# Substitutions in a nanobody designed against PhoU

The target is the phosphate-specific transport system accessory protein PhoU from Actinomycetes: MERMRTVYREQMDNLAHSLIVMCDRVGSMHKLANKALFEADLVSAETVLSQIDSLEDLRQDAEQRAFELLAREAPVAGDLRQIVSGLYIVEDISRMGALSVHIANVARRRHPNKALPEPVEGFFREMAAVSEQMTHETRQVLIDYNVDQALALDKTDDSIDDIHQHLFTLTNDDNWPHTPAQTVDVTLLSRFYERYADHAVEVAARIVYLATGYKRDVYLDKLEDERDQRSFNQRLQALERHLRM

The starting binder is a 124-residue nanobody: QVQLQESGGGLVQAGGSLRLSCAASGRTLSRYTIGWFRQAPGKEREFVAAVKWSSGNTYYADSVKGRFTISRDNAKNTVFLQMNSLKPEDTAVYYCAGTKRKGLVILPENYEYWGKGTQVTVSS

Structure prediction before any mutation:
Amino acid sequence: MERMRTVYREQMDNLAHSLIVMCDRVGSMHKLANKALFEADLVSAETVLSQIDSLEDLRQDAEQRAFELLAREAPVAGDLRQIVSGLYIVEDISRMGALSVHIANVARRRHPNKALPEPVEGFFREMAAVSEQMTHETRQVLIDYNVDQALALDKTDDSIDDIHQHLFTLTNDDNWPHTPAQTVDVTLLSRFYERYADHAVEVAARIVYLATGYKRDVYLDKLEDERDQRSFNQRLQALERHLRM
Amino acid sequence: QVQLQESGGGLVQAGGSLRLSCAASGRTLSRYTIGWFRQAPGKEREFVAAVKWSSGNTYYADSVKGRFTISRDNAKNTVFLQMNSLKPEDTAVYYCAGTKRKGLVILPENYEYWGKGTQVTVSS
């Protein structure tokens, strides 16, 4: 009995560890893809491309662990939630890796030229800095299940969303002076960073679900209701004091 | 479910000002993007302005930038559109819209909730 629970717990821990390992691999791939893009660095781009097979191996390994736990252990309640959420997290992290490969491919296709026109490079450097930060924050949330940190990724994502909106406006401006090939690259790259950040936010939302039992939006609704009730109570108490005077 | 109700429309002389309000009921707007769109007769609905509630970030169509200001009031759960230096081409039905979806704020198809609209008429 106890030996079986120990093995089960080890397999659950191994699944959780697999997610962190995948996040580390994607973080490394994303940094290399960013370097490839900004420095027109072919070696970095080809390194990202060479790492996709090992990421796929990590993905398949994590999925197999999850399926074996589901098939063999009849998990219930919190453990079932953890395994199912783990499968969703594997998919989100895998898409972040694929998006890093897409960024690297744009850089490789344009080598030895930079893909980005100089006037927009600063926007992409900011998106890259934020997306690297978000990858690090996602990794930490996978380790510590910190709900406040997980919820904060939505705000961090806002800066990438804002730049994405701005780039869409710029590329559609009649005064946009760049070639169709450069415009395609800017549009695709802007979308790749936006999607990368979206998947990081989704990973964090899964951790909120694991830690609280509520989907992110439901949990946020509960927090807002509690805050509104406290604010109302405070205003009511202040009014009662005023009227008694 | 959020319900949106516009108010503050009317007739105004060119060069004048008008302030539109969009009151939300049902849920707080804390995680919403709220946008204003307008539609003149025979024309497609066009983006005017938007605010992302969480960050306070604002977005404006080029045709209104510098003349219109979008703002929010957390206590009243209300979004405002201050319209200054109005022109006859600003004449339209103005719609308030809301969404929690990610996506481009200028695209009406990304908005899940719509008000009934309020008429703004700018005379020469």

The site is a largely helical, acidic surface. Target D154 to F168 and D198 face the binder's CDR2 and CDR3 loops, while target D217 to D225 lie mainly against CDR1. Numbering is sequential along each chain and follows no antibody scheme.

All structures and binding changes here come from computation, not measurement. Each round alters the current lead, initially the starting binder, and is judged against it. Substitutions always name binder residues.

## Round 1

N57P, K102N and L104M come together. N57 hydrogen-bonds to target D162, K102 forms salt bridges with target D157, D161 and D198, and L104 packs against target H164, Q165 and F168. Is the predicted effect on affinity positive, negative or null?

Result: Negative, most likely. No reliable pose emerges. Losing a positive charge among aspartates may hurt, and proline cannot donate asparagine's hydrogen bond.

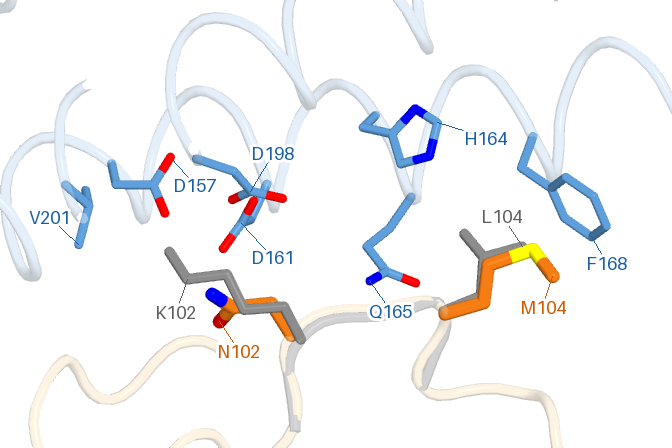
L104M and K102N laid onto the earlier pose near target D157, D161, F168 and D198, with old side chains gray, new ones orange and target residues blue. Only one of the repeated predictions is pictured each time, with dashes for its possible hydrogen bonds; only those that persist from model to model count as bonds in the text.

## Round 2

R31 pairs with target D217 and D221 and rests on L220, Y59 hydrogen-bonds to target D162, and L104 lies against target F168. Is the R31F, Y59H, L104Y variant a gain, a loss or neutral for predicted binding?

Result: A loss, with the binder's placement uncertain. Phenylalanine cannot replace arginine's salt bridges, though any of the substitutions could contribute.

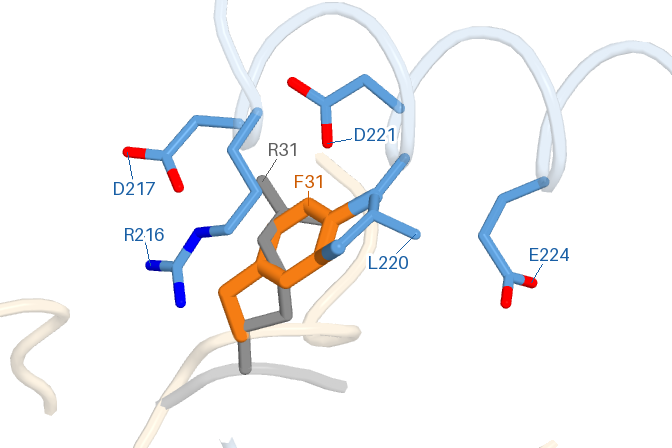
R31F near target D217, L220 and D221.

## Round 3

N57 bonds to target D162, V105 meets target Q165 through backbone bonding and packing, and I106 leans on target F168. In which direction do N57Q, V105F and I106E push predicted binding?

Result: Downward. The model finds no convincing arrangement. Glutamate plausibly suits neither an aromatic neighbor nor an acidic surface.

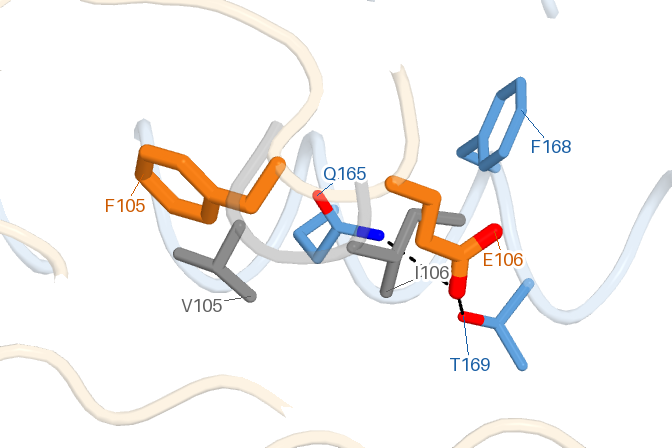
I106E and V105F near target Q165 and F168.

## Round 4

S54 hydrogen-bonds to target D158, and I106 packs against target F168. How do S54H and I106W rate for predicted affinity?

Result: Probably negative, with no dependable pose. Tryptophan keeps position 106 hydrophobic but may be too bulky; histidine's share is unknown.

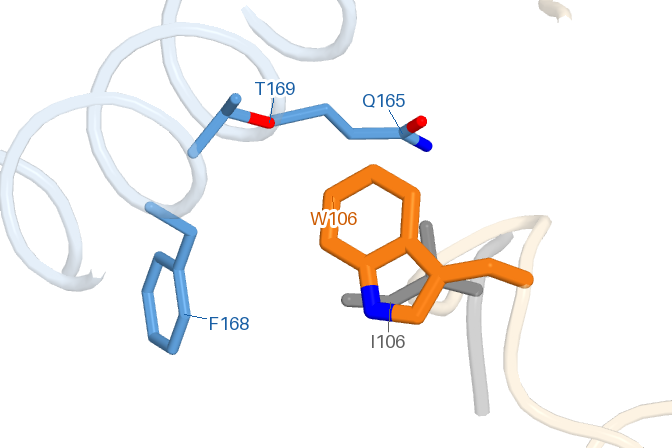
I106W near target Q165, F168 and T169.

## Round 5

S55 sits against target D158, and the backbone of G103 bonds to target Q165. Do S55F and G103I bring an expected binding gain, a loss or neither?

Result: A loss, and the complex is poorly defined. Both put large hydrophobic groups where small residues met polar ones, which may crowd the interface.

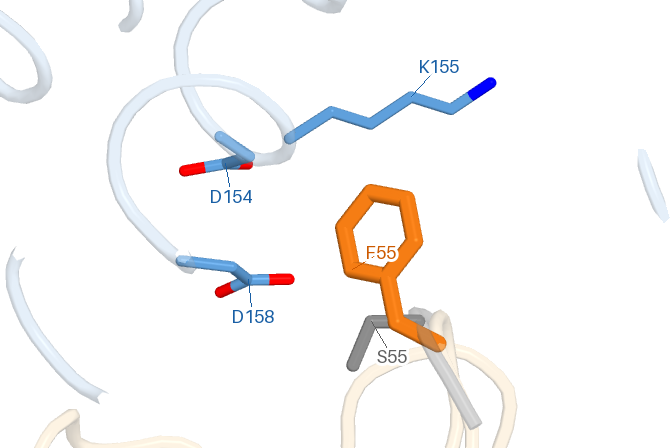
S55F near target D154, K155 and D158.

## Round 6

S54R and L104H replace the serine bonded to target D158 and the leucine against target H164, Q165 and F168. Which way does predicted binding move?

Result: Downward, without a trustworthy pose. Arginine should suit nearby aspartates, so the more polar histidine beside F168 is the likelier cause, though this is not isolated.

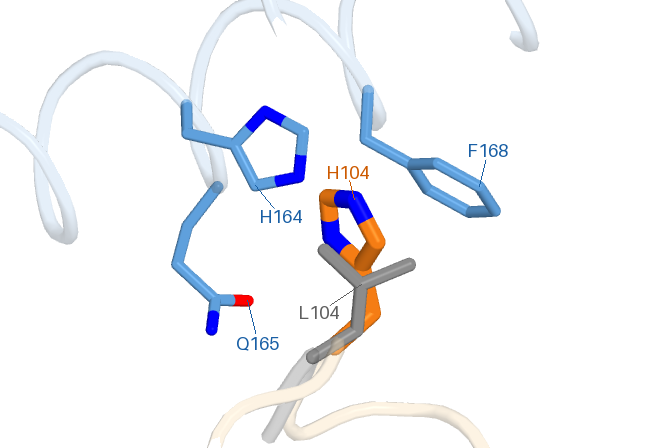
L104H near target H164, Q165 and F168.

## Round 7

T28 only grazes target E224 and D228, while Y59 bonds to target D162 and packs against Q165. Are T28G and Y59F positive, negative or null for predicted affinity?

Result: Positive, most likely, and both enter the current lead. F59 keeps the Q165 packing without the hydrogen bond, G28 brushes target D221 and E224, and binder S54 loses its bond to D158. These contacts do not explain the improvement.

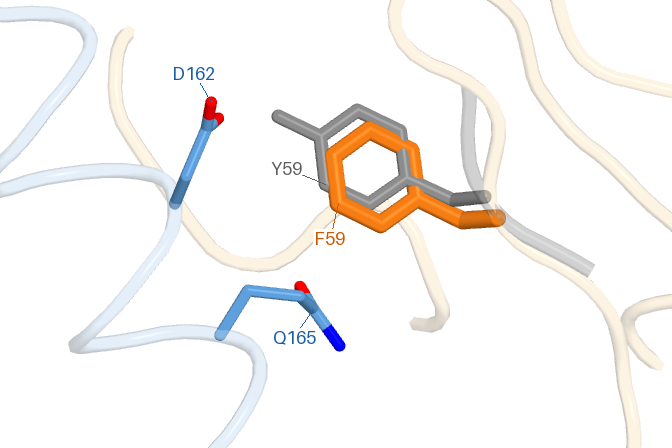
Y59F near target D162 and Q165.

## Round 8

R27 forms salt bridges with target D221 and D225, and K102 now does so with target D154, D157 and D161. What label fits the predicted binding of the R27N, K102H variant?

Result: A large loss, with no reliable placement. Asparagine is neutral and histidine mostly so, which probably weakens attraction to both acidic patches.

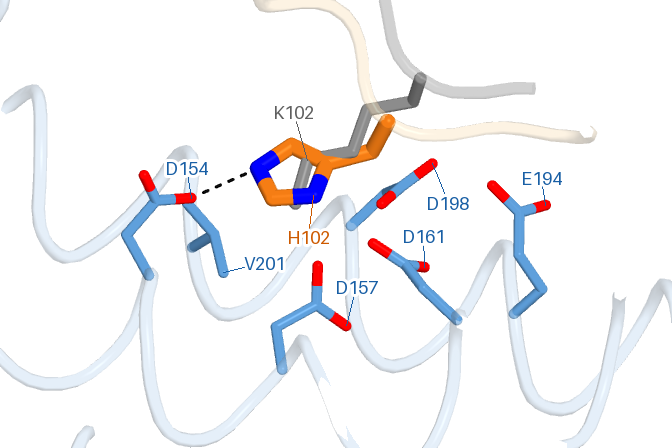
K102H near target D154, D157, D161 and D198.

## Round 9

T33 has no stable target contact, K52 pairs with target D162, and S54 just brushes target D158. In which direction do T33I, K52R and S54R push predicted binding?

Result: Sharply upward, and all three are kept. R52 forms salt bridges with target D158 and D162. R54 pairs with target D154 and D158, bonds to the D154 backbone and packs against K155. I33 makes no lasting contact, and binder K102 lets go of D154.

Arginine's long reach and broad charged tip plausibly suit clustered carboxylates, though no substitution is isolated. S54R also appeared in round 6, so its companions matter.

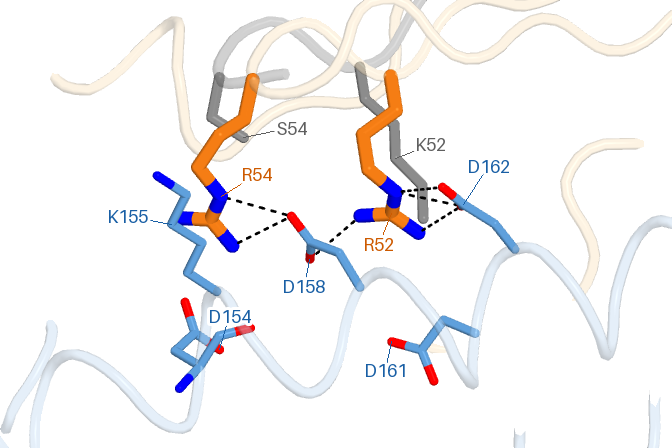
K52R and S54R near target D154, K155, D158 and D162.

## Round 10

R52 pairs with target D158 and D162, and K100 with target D217. How do R52T and K100Q rate for predicted affinity?

Result: Strongly negative, most likely. The pose becomes uncertain, presumably because neither neutral replacement can form salt bridges.

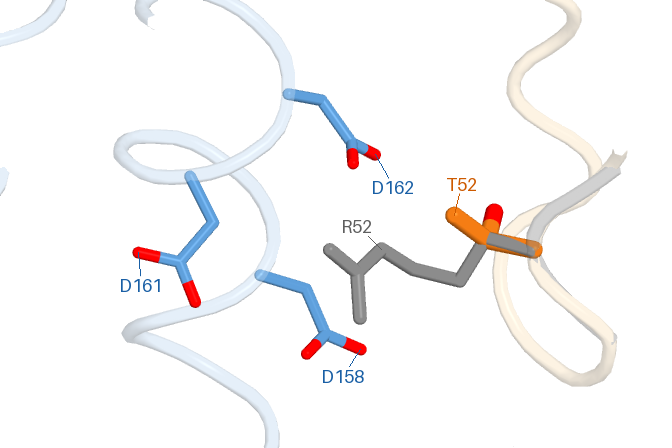
R52T laid onto the earlier pose near target D158, D161 and D162.

## Round 11

R31 engages target D217, L220 and D221, while V105 holds target Q165. Is the R31N, V105S variant a predicted binding gain, a loss or neutral?

Result: A large loss, with no convincing complex. Asparagine lacks arginine's charge and reach, and serine could keep the backbone bond but offers less packing surface.

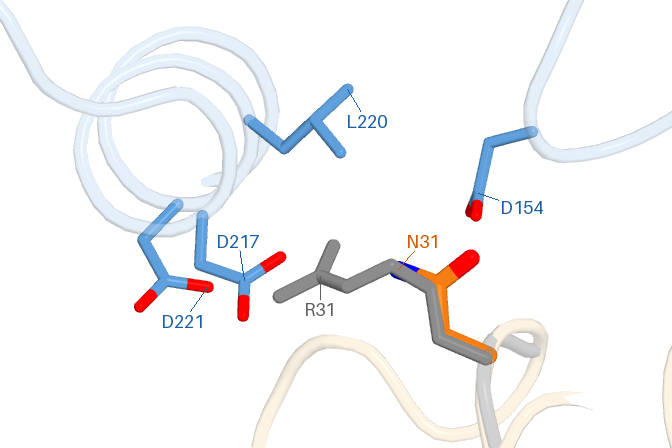
R31N laid onto the earlier pose near target D217, L220 and D221.

## Round 12

R31 and K100 both pair with target D217, and F59 rests on target D162 and Q165. Where do R31D, F59Y and K100G send predicted binding?

Result: Far downward, and no dependable pose remains. Both positive partners of D217 disappear, and the new aspartate probably repels it.

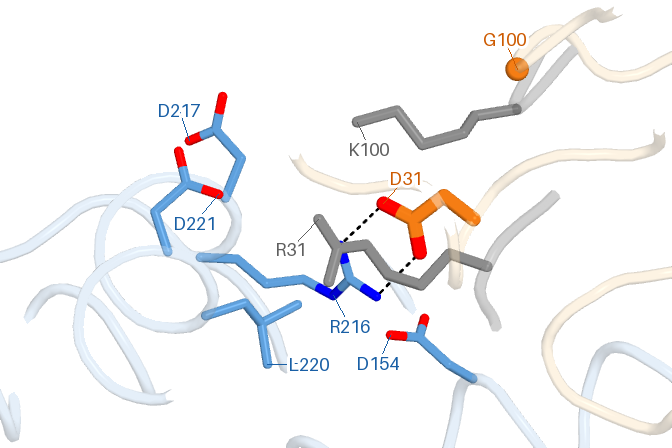
R31D and K100G near target D217, L220 and D221.

## Round 13

N57 hydrogen-bonds to target D162. Is N57S alone positive, negative or null for predicted affinity?

Result: Positive, most likely, and it joins the current lead. S57 keeps the bond to D162. A smaller donor may fit more easily, consistent with the setbacks for variants carrying proline or the longer glutamine, although those had other changes.

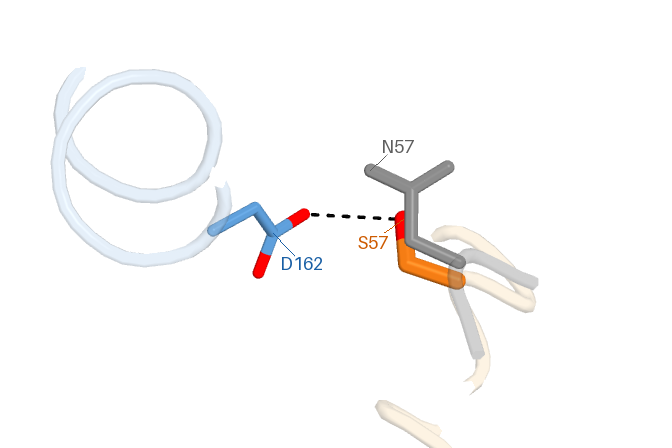
N57S near target D162.

## Round 14

R31 pairs with target D217 and D221, K102 pairs with target D157 and D198, and L104 touches target F168. Do R31S, K102R and L104S make a gain, a loss or no difference in predicted binding?

Result: A large loss, with placement unresolved. The serines give up charge and hydrophobic bulk, which may suffice to explain it. K102R conserves charge, and its own effect is unknown.

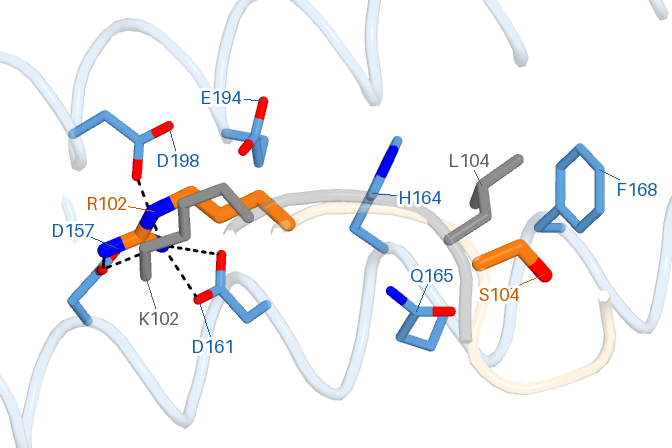
K102R and L104S near target D157, D161, F168 and D198.

## Round 15

R27 packs against target D221 and pairs with D225, I33 lacks a stable contact, and F59 touches target D162, Q165 and H166. Which way do R27D, I33D and F59Y push predicted binding?

Result: Steeply downward, leaving no credible pose. Added negative charge probably opposes this acidic surface. As in round 12, the restored tyrosine cannot be judged separately.

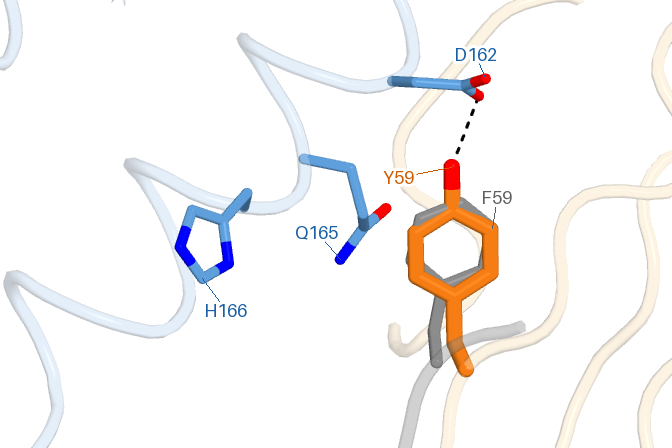
F59Y near target D162, Q165 and H166.

## Round 16

Neither T99 nor R101, both in CDR3, touches the target consistently. How do T99L and R101K rate for predicted affinity?

Result: Probably positive, and both are carried forward. Neither new residue makes a stable contact, but binder R52 gains packing against target D161. An indirect effect on loop shape is possible; the contacts do not settle the cause.

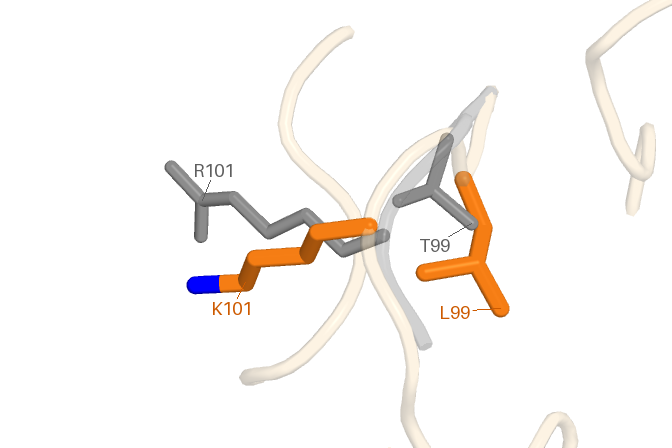
T99L and R101K, with no target residue close enough to draw.

## Round 17

R31 engages target D217, L220 and D221, and I33 now grazes target D161. Is the R31I, I33V variant a gain, a loss or neutral for predicted binding?

Result: A large loss. The pose shifts, and neither new residue holds the target. Binder R27 loses target D221 and D225, and G28 loses a backbone bond to target E224. Binder R54 moves over to target L220, D221 and E224. This suggests R31 helps anchor the original orientation.

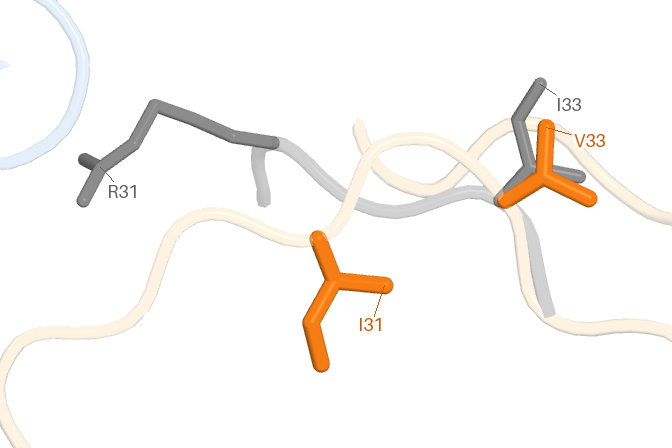
R31I and I33V with the old binder laid onto the new pose, and no target residue close enough to draw.

## What does this target want from a binder?

The best design comes from round 16 and carries T28G, T33I, K52R, S54R, N57S, Y59F, T99L and R101K. It has a confidently modelled interface and far better predicted binding than the start.

Its sequence is: QVQLQESGGGLVQAGGSLRLSCAASGRGLSRYIIGWFRQAPGKEREFVAAVRWRSGSTFYADSVKGRFTISRDNAKNTVFLQMNSLKPEDTAVYYCAGLKKKGLVILPENYEYWGKGTQVTVSS

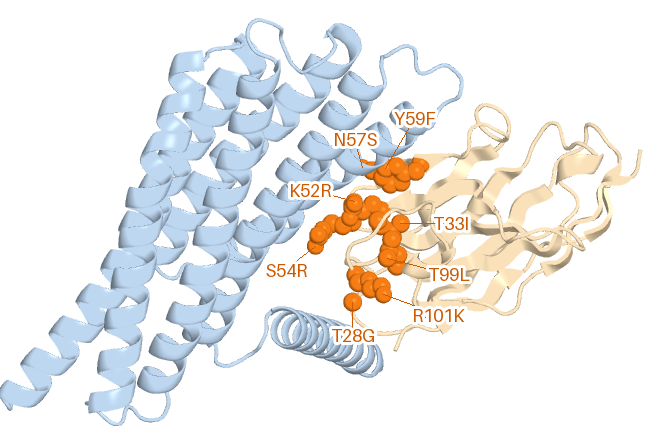
The final complex, with the target pale blue, the binder pale orange and side chains that differ from the start as orange spheres.

The predictions favor long, positive side chains facing the target's carboxylates. Binder R27, R31 and K100 cover target D217, D221 and D225. Binder R52 and R54 cover target D154, D158, D161 and D162, while K102 reaches target D157, D161, E194 and D198.

They also favor a small hydrogen-bond donor at binder position 57 for target D162, with F59 packing against D162 and Q165. Binder L104 and I106 supply moderately sized aliphatic groups for target F168. The backbones of binder G103 and V105 bond to target Q165, and that of G28 to target E224.

The predictions argue against removing the positive charges, adding acidic residues near the site, or putting bulkier or polar groups at binder positions 103 to 106. Most substitutions came in groups, so these preferences are firmer as a pattern than at any single position.